Q: The target is the HTH-type transcriptional activator HxlR: MRVCSEGFDEAFIDENRDMYAISFTQYILSGRWKHFILWYLREGPRRYSDIKKYLGGLSQGSLTKQLRELEQDGVIQREVYPEVPPRVEYSLTDRGKKLLPILEKMEAFGREYGG

The starting nanobody, numbered sequentially, is: QVQLQESGGGLVQAGGSLRLSCAASGGTSSIVIMAWFRQAPGKAREFAAGITTENGRTDYEDSVKGRFTISRDNAKNTMYLQMNSLKPEDTAVYYCAAVTLESLETGTGLDAYAYWGKGTQVTVSS

Modelled complex:
């Protein structure tokens, strides 16, 4: 799991525990692509190729980086099957599924205020 | 670069056993599948058995199920193929192959198996 508190001293973290908890969640969702990936996985496991197709504008190297970070944060998991051709699927973990209501609240805000 | 080296091939009588080894080196932390393929004279290279590095999930070609057992020693980055009840039809060059996370991005079908050993000959006499 990536360390969200890196770069903050202990006194700052202690004084701002509420905001640190929010920052932890924001860190997991950081960037342009992770919420798209998490939302796409809400319906079940997806192959790497299907995720790449869904995200059309994302390079292969960038998608791999996004997936590795989400996996490191414990919100997605990878299943590998040694078939020919190999089958690799990604799905939400139990922790990752708990992000879905958060994404729904973000959507509701965006629909009301984002134009 | 991932490098694969097979060993353990040889001549054996029908009904006998052999154990093949494949040692992996060079960038092995990204390997997600190791597998054995085989190629009989005049035939296409075909999948025999595969194993995942994370949780040890296996798959076998139907013709070898129950006779061959694939396994892996994670500490040594070495895959094994225990071949029992060998038949003359098992005569082939056996190749170790590997899939990495990166090769899944760039390859489709068999191209995802991006790393190959040089092969080891198994000959089963009747």
């Amino acid at each position: 799991m990536r360390v969200c508190s890196e770069g903050f001293d202990e006194a700052f973290i202690d004084e701002n525990r509420d905001m640190y908890a929010i920052s932890f969640t924001q860190y997991i969702l950081s960037g342009r692509w992770k919420h798209f990936i998490l939302w796409y996985l809400r319906e079940g496991p997806r192959r790497y190729s299907d995720i790449k197709k869904y995200l059309g504008g994302l390079s292969q190297g960038s998608l791999t980086k996004q997936l590795r970070e989400l996996e490191q944060d414990g919100v997605i998991q990878r299943e590998v099957y040694p078939e020919v051709p190999p089958r690799v699927e990604y799905s939400l973990t139990d922790r990752g599924k708990k992000l879905l209501p958060i994404l729904e609240k973000m959507e509701a805000f965006g629909r009301e205020y984002g134009g | 670069q991932v490098q694969l080296q097979e060993s353990g091939g040889g001549l054996v009588q029908a009904g006998g056993s052999l154990r093949l080894s494949c040692a992996a080196s060079g960038g092995t932390s990204s390997i997600v599948i190791m597998a054995w393929f085989r190629q009989a004279p005049g035939k296409a290279r075909e999948f025999a058995a595969g194993i995942t590095t994370e949780n040890g999930r296996t798959d076998y070609e139907d013709s070898v199920k129950g006779r061959f057992t694939i396994s892996r020693d994670n500490a040594k980055n070495t895959m094994y193929l225990q071949m029992n009840s060998l038949k003359p039809e098992d005569t082939a060059v056996y190749y170790c192959a590997a899939v990495t996370l990166e090769s899944l991005e760039t390859g489709t079908g068999l191209d995802a198996y991006a790393y190959w050993g040089k092969g080891t000959q198994v000959t089963v006499s009747s």

A: All structures and binding outcomes here are computed estimates, not measurements.

Q: What is the predicted effect of Thr52→Asn in CDR2 and Thr100→Asp in CDR3?

A: Strongly positive, making this the current lead. The starting nanobody has no reliable pose, but this mutant docks with Asn52 hydrogen-bonding to target Glu79 and the Val80 backbone. An amide suits such polar partners, though its contribution isn't isolated. Asp100 makes no lasting contact.

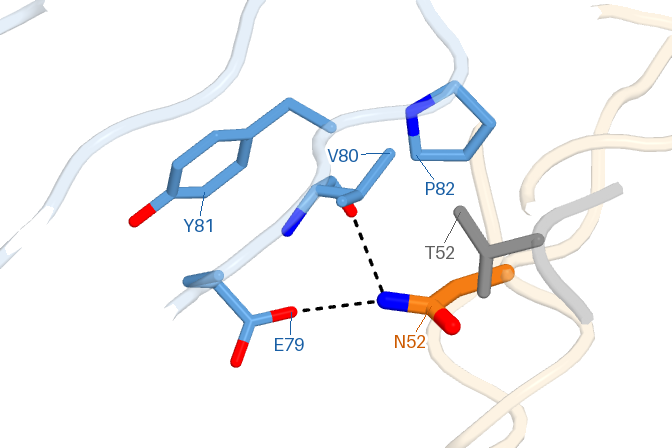
Thr52→Asn, old side chain gray and new orange, with target Glu79, Val80, Tyr81 and Pro82 in blue. In every panel, a dashed line is a polar contact in that particular model; the text follows the consensus of the predictions, so the two can differ.

Q: Is a mutant with Ile33→Trp in CDR1 and Arg57→Val in CDR2 expected to bind more tightly or loosely?

A: Far more loosely, with no dependable pose. The lead's Ile33 rests on target Val80, Pro82 and Pro86, where tryptophan may be too bulky. Valine also cannot replace Arg57's salt bridge to target Glu79.

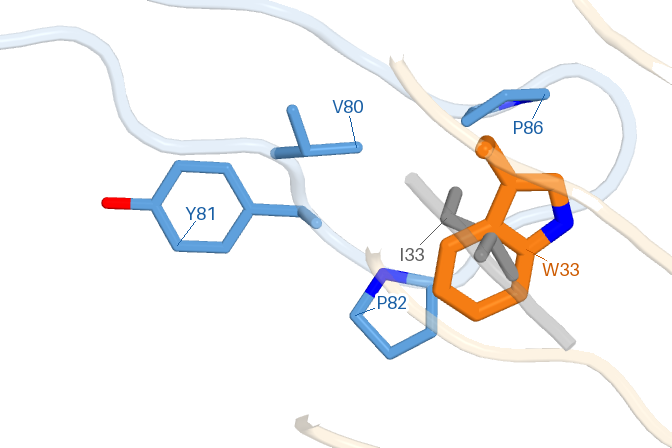
Ile33→Trp beside target Val80, Pro82 and Pro86.

Q: Assume Asp59→Asn in CDR2, plus Gly107→Ser and Thr108→Asp in CDR3. Is binding predicted to drop?

A: No, it's predicted to rise, and this becomes the current lead. Asp59 sits near target Glu83, a like charge. Neutral Asn59 plausibly relieves that repulsion, and it hydrogen-bonds to the target's Pro82 backbone. Binder Tyr113 gains a hydrogen bond to the Glu83 backbone, while Ser107 and Asp108 make no consistent contact.

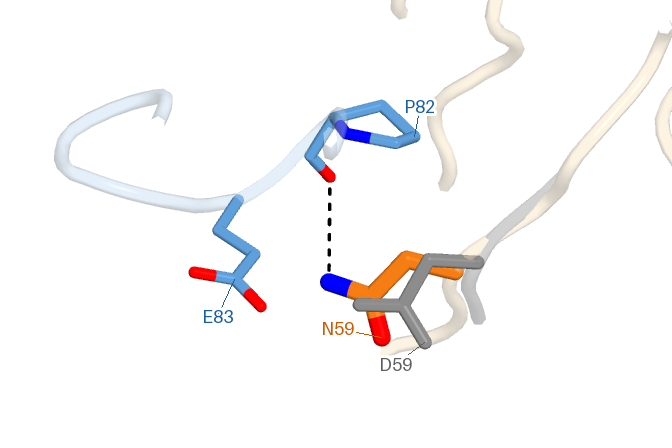
Asp59→Asn beside target Pro82 and Glu83.

Q: Which way would Glu54→Arg in CDR2, with Leu104→Trp and Thr106→Val in CDR3, move modelled binding?

A: Sharply downward, leaving no credible pose. Arginine puts a like charge where Glu54 pairs with target Arg78. Tryptophan may overcrowd Leu104's site against target Val80, Pro86, Arg87 and Val88, and valine removes a hydroxyl beside target Gln60.

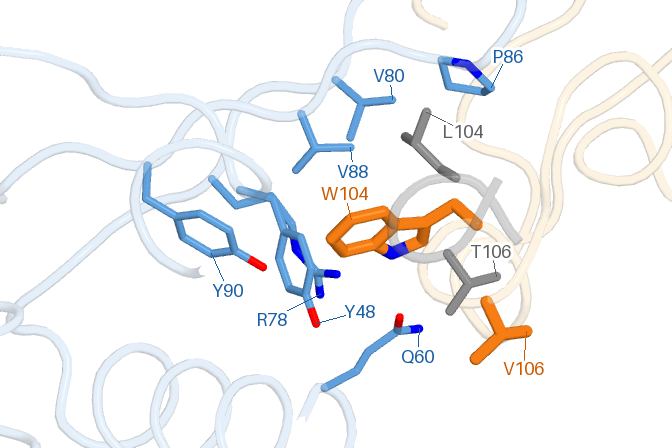
Leu104→Trp and Thr106→Val, with target Gln60, Val80, Pro86 and Val88.

Q: What happens with Arg57→Tyr, plus Leu101→Tyr and Gly109→Ser in CDR3?

A: Predicted binding deteriorates greatly. Tyr57 still lies against target Tyr81 and Pro82 but forfeits the salt bridge to Glu79, which also loses its hydrogen bond from binder Asn52. Tyr101 only grazes target Arg68 and Arg78, where leucine fits closely. Ser109 has no stable contact.

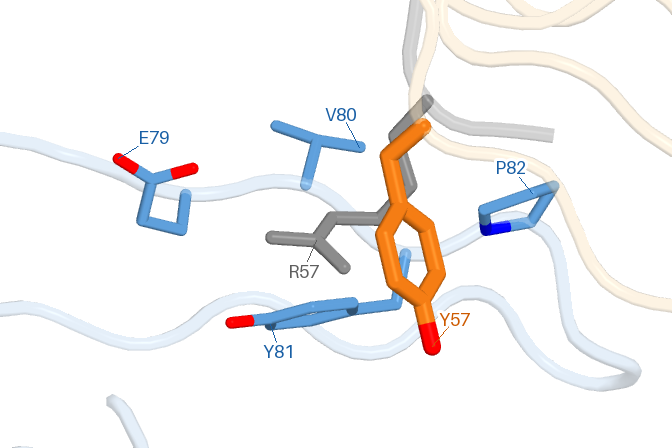
Arg57→Tyr beside target Glu79, Tyr81 and Pro82.

Q: Do Asn52→Arg, Glu105→Trp and Thr106→Trp make the binder stickier?

A: No, far less sticky in the model, with no trustworthy pose. The lead's Glu105, in CDR3, forms a salt bridge with target Arg68 and a hydrogen bond with Tyr90. Tryptophan lacks that carboxylate, and the larger residues at 52 and 106 may also crowd the interface.

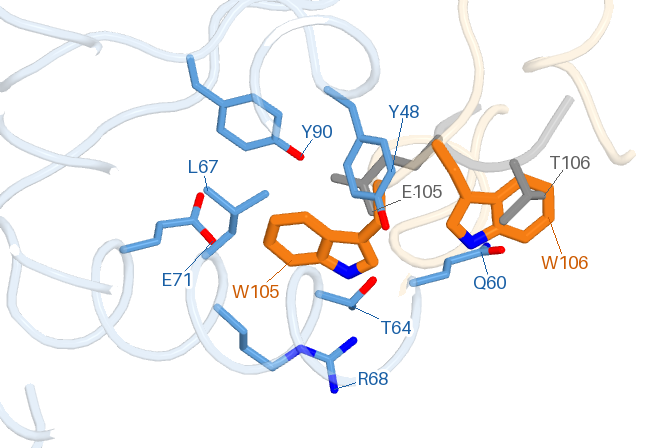
Glu105→Trp and Thr106→Trp, with target Tyr48, Gln60, Arg68 and Tyr90.

Q: What's the computed effect of Gly50→Asp in CDR2 with Leu104→Ile?

A: Strongly negative, and docking becomes uncertain. Gly50 just brushes target Pro82, perhaps leaving little room for a side chain. Isoleucine branches closer to the backbone than leucine and may fit the hydrophobic patch poorly.

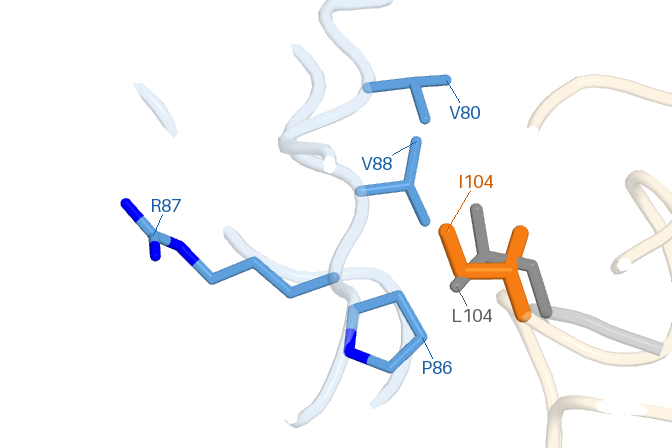
Leu104→Ile beside target Val80, Pro86, Arg87 and Val88.

Q: Should Glu54→Ser and Asn55→Ser, both in CDR2, give tighter or looser binding?

A: Looser, the model says. Ser55 preserves asparagine's hydrogen bond to target Glu79, but Ser54 gives up the salt bridge to target Arg78, the likelier cost.

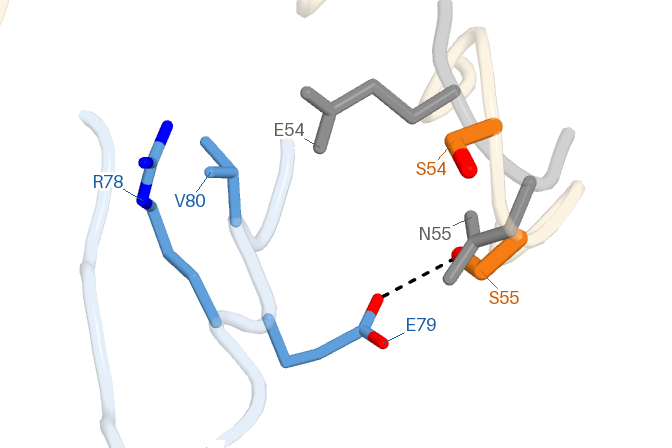
Glu54→Ser and Asn55→Ser beside target Arg78, Glu79 and Val80.

Q: Assume Asn52→Thr and Asn59→Asp, plus Tyr113→Phe in CDR3. Is binding predicted to drop?

A: Yes, steeply. The pose shifts, with Thr52 now against target Glu83 and Asp59 against Val84. The hydrogen bonds from all three positions disappear, including those to the target's Val80, Pro82 and Glu83 backbone, which may hold the nanobody in register.

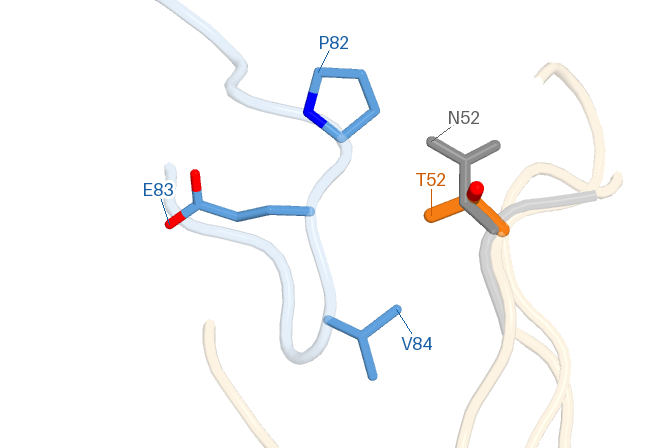
Asn52→Thr with target Pro82, Glu83 and Val84, the old binder overlaid on the new pose.

Q: In what direction, if any, would Leu101→Glu and Thr106→Ser move binding?

A: It's predicted to stay about level, so the current lead stands. Glu101 gains a salt bridge to target Arg78 while binder Glu54 loses its own, apparently an exchange rather than an addition. Ser106 touches target Gln60 more lightly than threonine does.

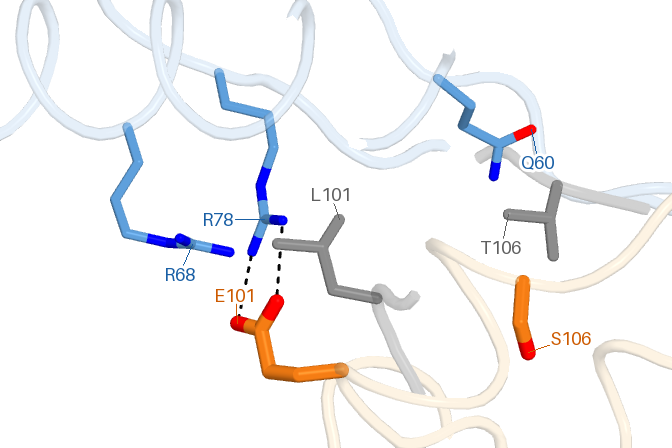
Leu101→Glu and Thr106→Ser, with target Gln60, Arg68 and Arg78.

Q: What happens when the binder carries Ile33→Leu and Gly109→Ile?

A: Computed binding deteriorates. Leu33 keeps target Val80 and Pro82 and adds Tyr81 and Pro86, while Ile109 merely skims target Pro85. Binder Leu104 loses target Arg87, but the contacts don't clearly explain the decline.

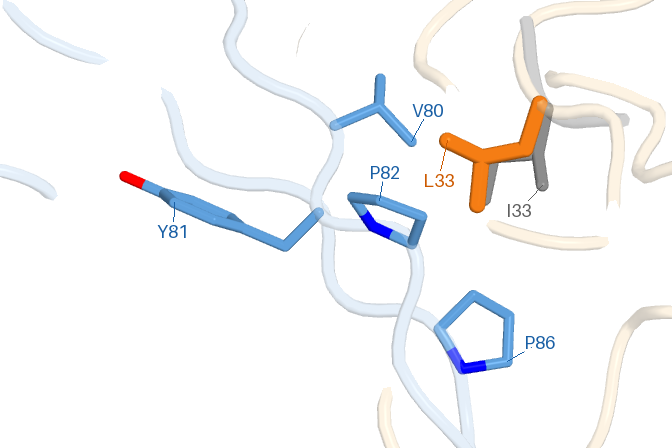
Ile33→Leu beside target Val80, Tyr81, Pro82 and Pro86.

Q: Do Asn55→Ser and Asn59→Asp make it stickier?

A: No, it's predicted to be less sticky. Ser55 again keeps its bond to target Glu79. Asp59, however, cannot donate a hydrogen bond to the target's Pro82 backbone, and it returns a negative charge beside Glu83. Binder Tyr113 also loses its backbone partner.

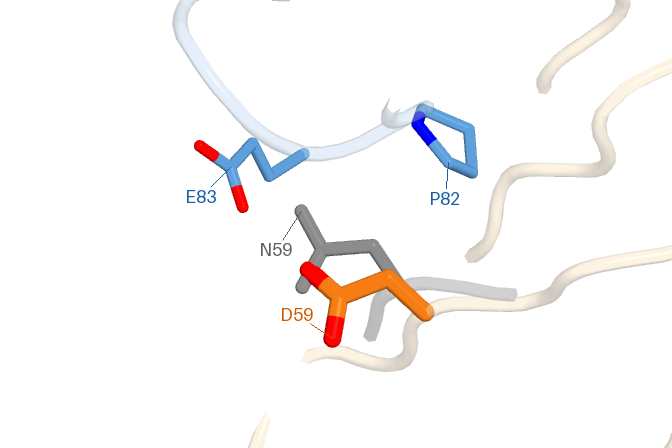
Asn59→Asp beside target Pro82 and Glu83.

Q: What's the modelled effect of Ile31→Leu in CDR1 and Ser103→Thr in CDR3?

A: Positive, and this is now the current lead. Neither position touches the target consistently, before or after. Binder Ile33 gains contact with target Pro86, and Tyr113 with target Val84, so the benefit may come indirectly through loop shape.

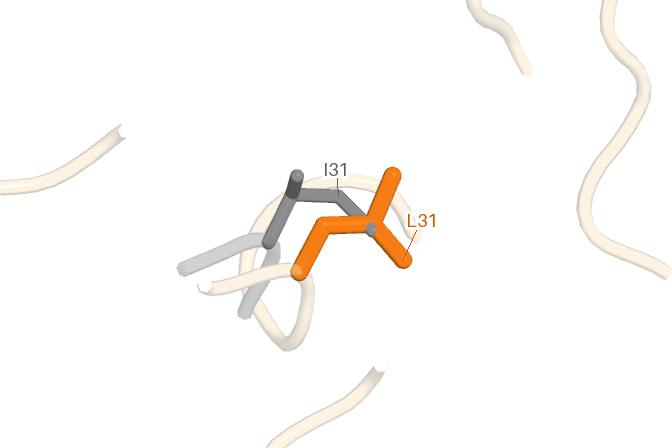
Ile31→Leu, with no target residue near enough to draw.

Q: Would Thr58→Ser in CDR2 with Asp108→Phe tighten or loosen predicted binding?

A: Loosen it. In the current lead, Asp108 has come to form a salt bridge with target Arg47 and a hydrogen bond with Ser49. Phenylalanine can make neither and finds no steady partner. Position 58 only grazes target Pro82 either way.

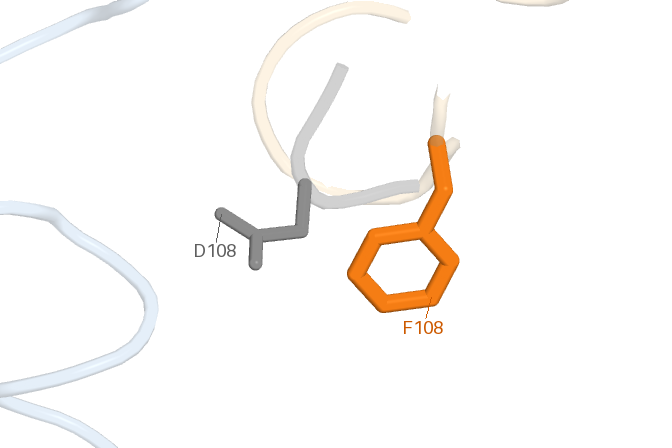
Asp108→Phe, the old binder overlaid on the new pose, with no target residue near enough to draw.

Q: Assume Asn52→Thr, Asp108→Thr and Tyr113→Phe. Is binding predicted to drop?

A: Yes. Thr52 rests on target Val80 and Pro82 without asparagine's hydrogen bonds, and Thr108 loses target Arg47 and Ser49. Phe113 keeps target Pro86 but lacks the hydroxyl for the Glu83 backbone. Packing alone seems a poor substitute for these polar links.

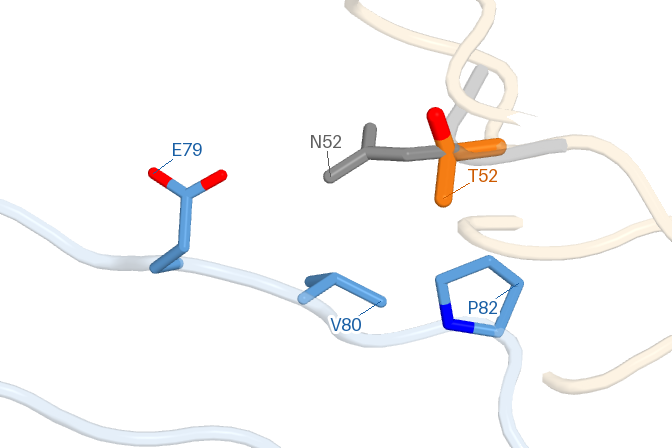
Asn52→Thr beside target Glu79, Val80 and Pro82.

Q: Which way would Gly50→Gln and Leu104→Ile move computed binding?

A: Far downward, with no convincing pose. Even a neutral side chain at 50 may crowd target Pro82, or isoleucine may disturb Leu104's fit against target Pro86, Arg87 and Val88. These two positions again change together, so either could be responsible.

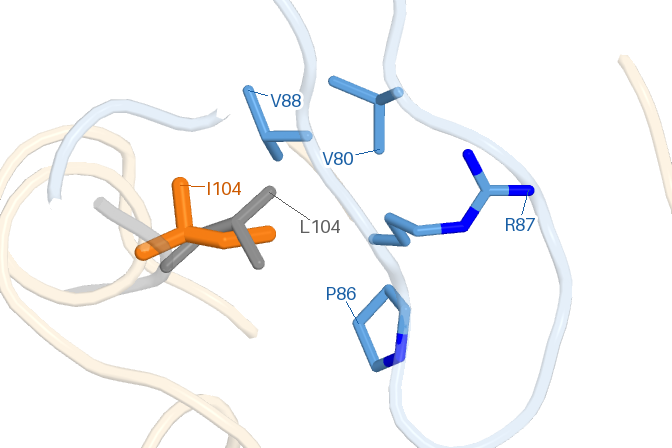
Leu104→Ile beside target Val80, Pro86, Arg87 and Val88.

Q: Which design is best overall?

A: The current lead, which has a confident modelled interface and is predicted to bind far better than the start. It carries Ile31→Leu, Thr52→Asn, Asp59→Asn, Thr100→Asp, Ser103→Thr, Gly107→Ser and Thr108→Asp.

Its sequence is: QVQLQESGGGLVQAGGSLRLSCAASGGTSSLVIMAWFRQAPGKAREFAAGINTENGRTNYEDSVKGRFTISRDNAKNTMYLQMNSLKPEDTAVYYCAAVDLETLETSDGLDAYAYWGKGTQVTVSS

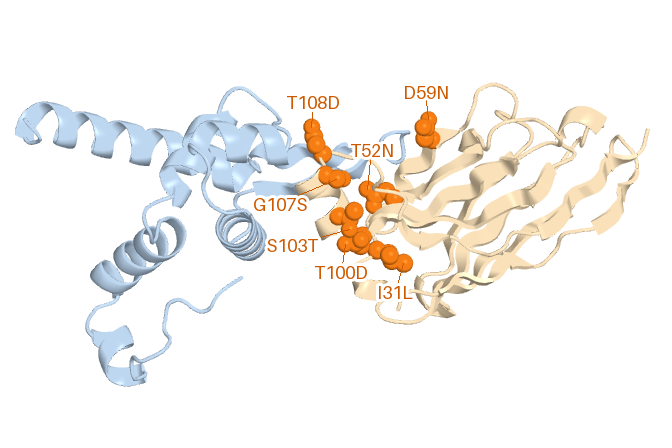
The final complex, target pale blue and binder pale orange, with changed side chains as orange spheres.

Q: What does this target want from a binder?

A: The predictions favor hydrogen-bond donors along the target's strand and loop from Glu79 to Glu83, supplied by binder Asn52, Asn55, Asn59 and Tyr113. They also favor complementary charges: binder Arg57 for target Glu79, and binder Glu54, Glu105 and Asp108 for target Arg78, Arg68 and Arg47, respectively. Hydrophobic binder residues Val32, Ile33 and Leu104 cover target Val80, Pro82, Pro86 and Val88, while framework Phe37 and Phe47 meet target Val84.

Most changes come in groups, so individual credit is uncertain. Still, the predictions favor keeping Gly50 and Leu104, and avoiding an acid at 59, tryptophan at closely packed positions, and changes that remove a salt bridge or backbone hydrogen bond without replacing it.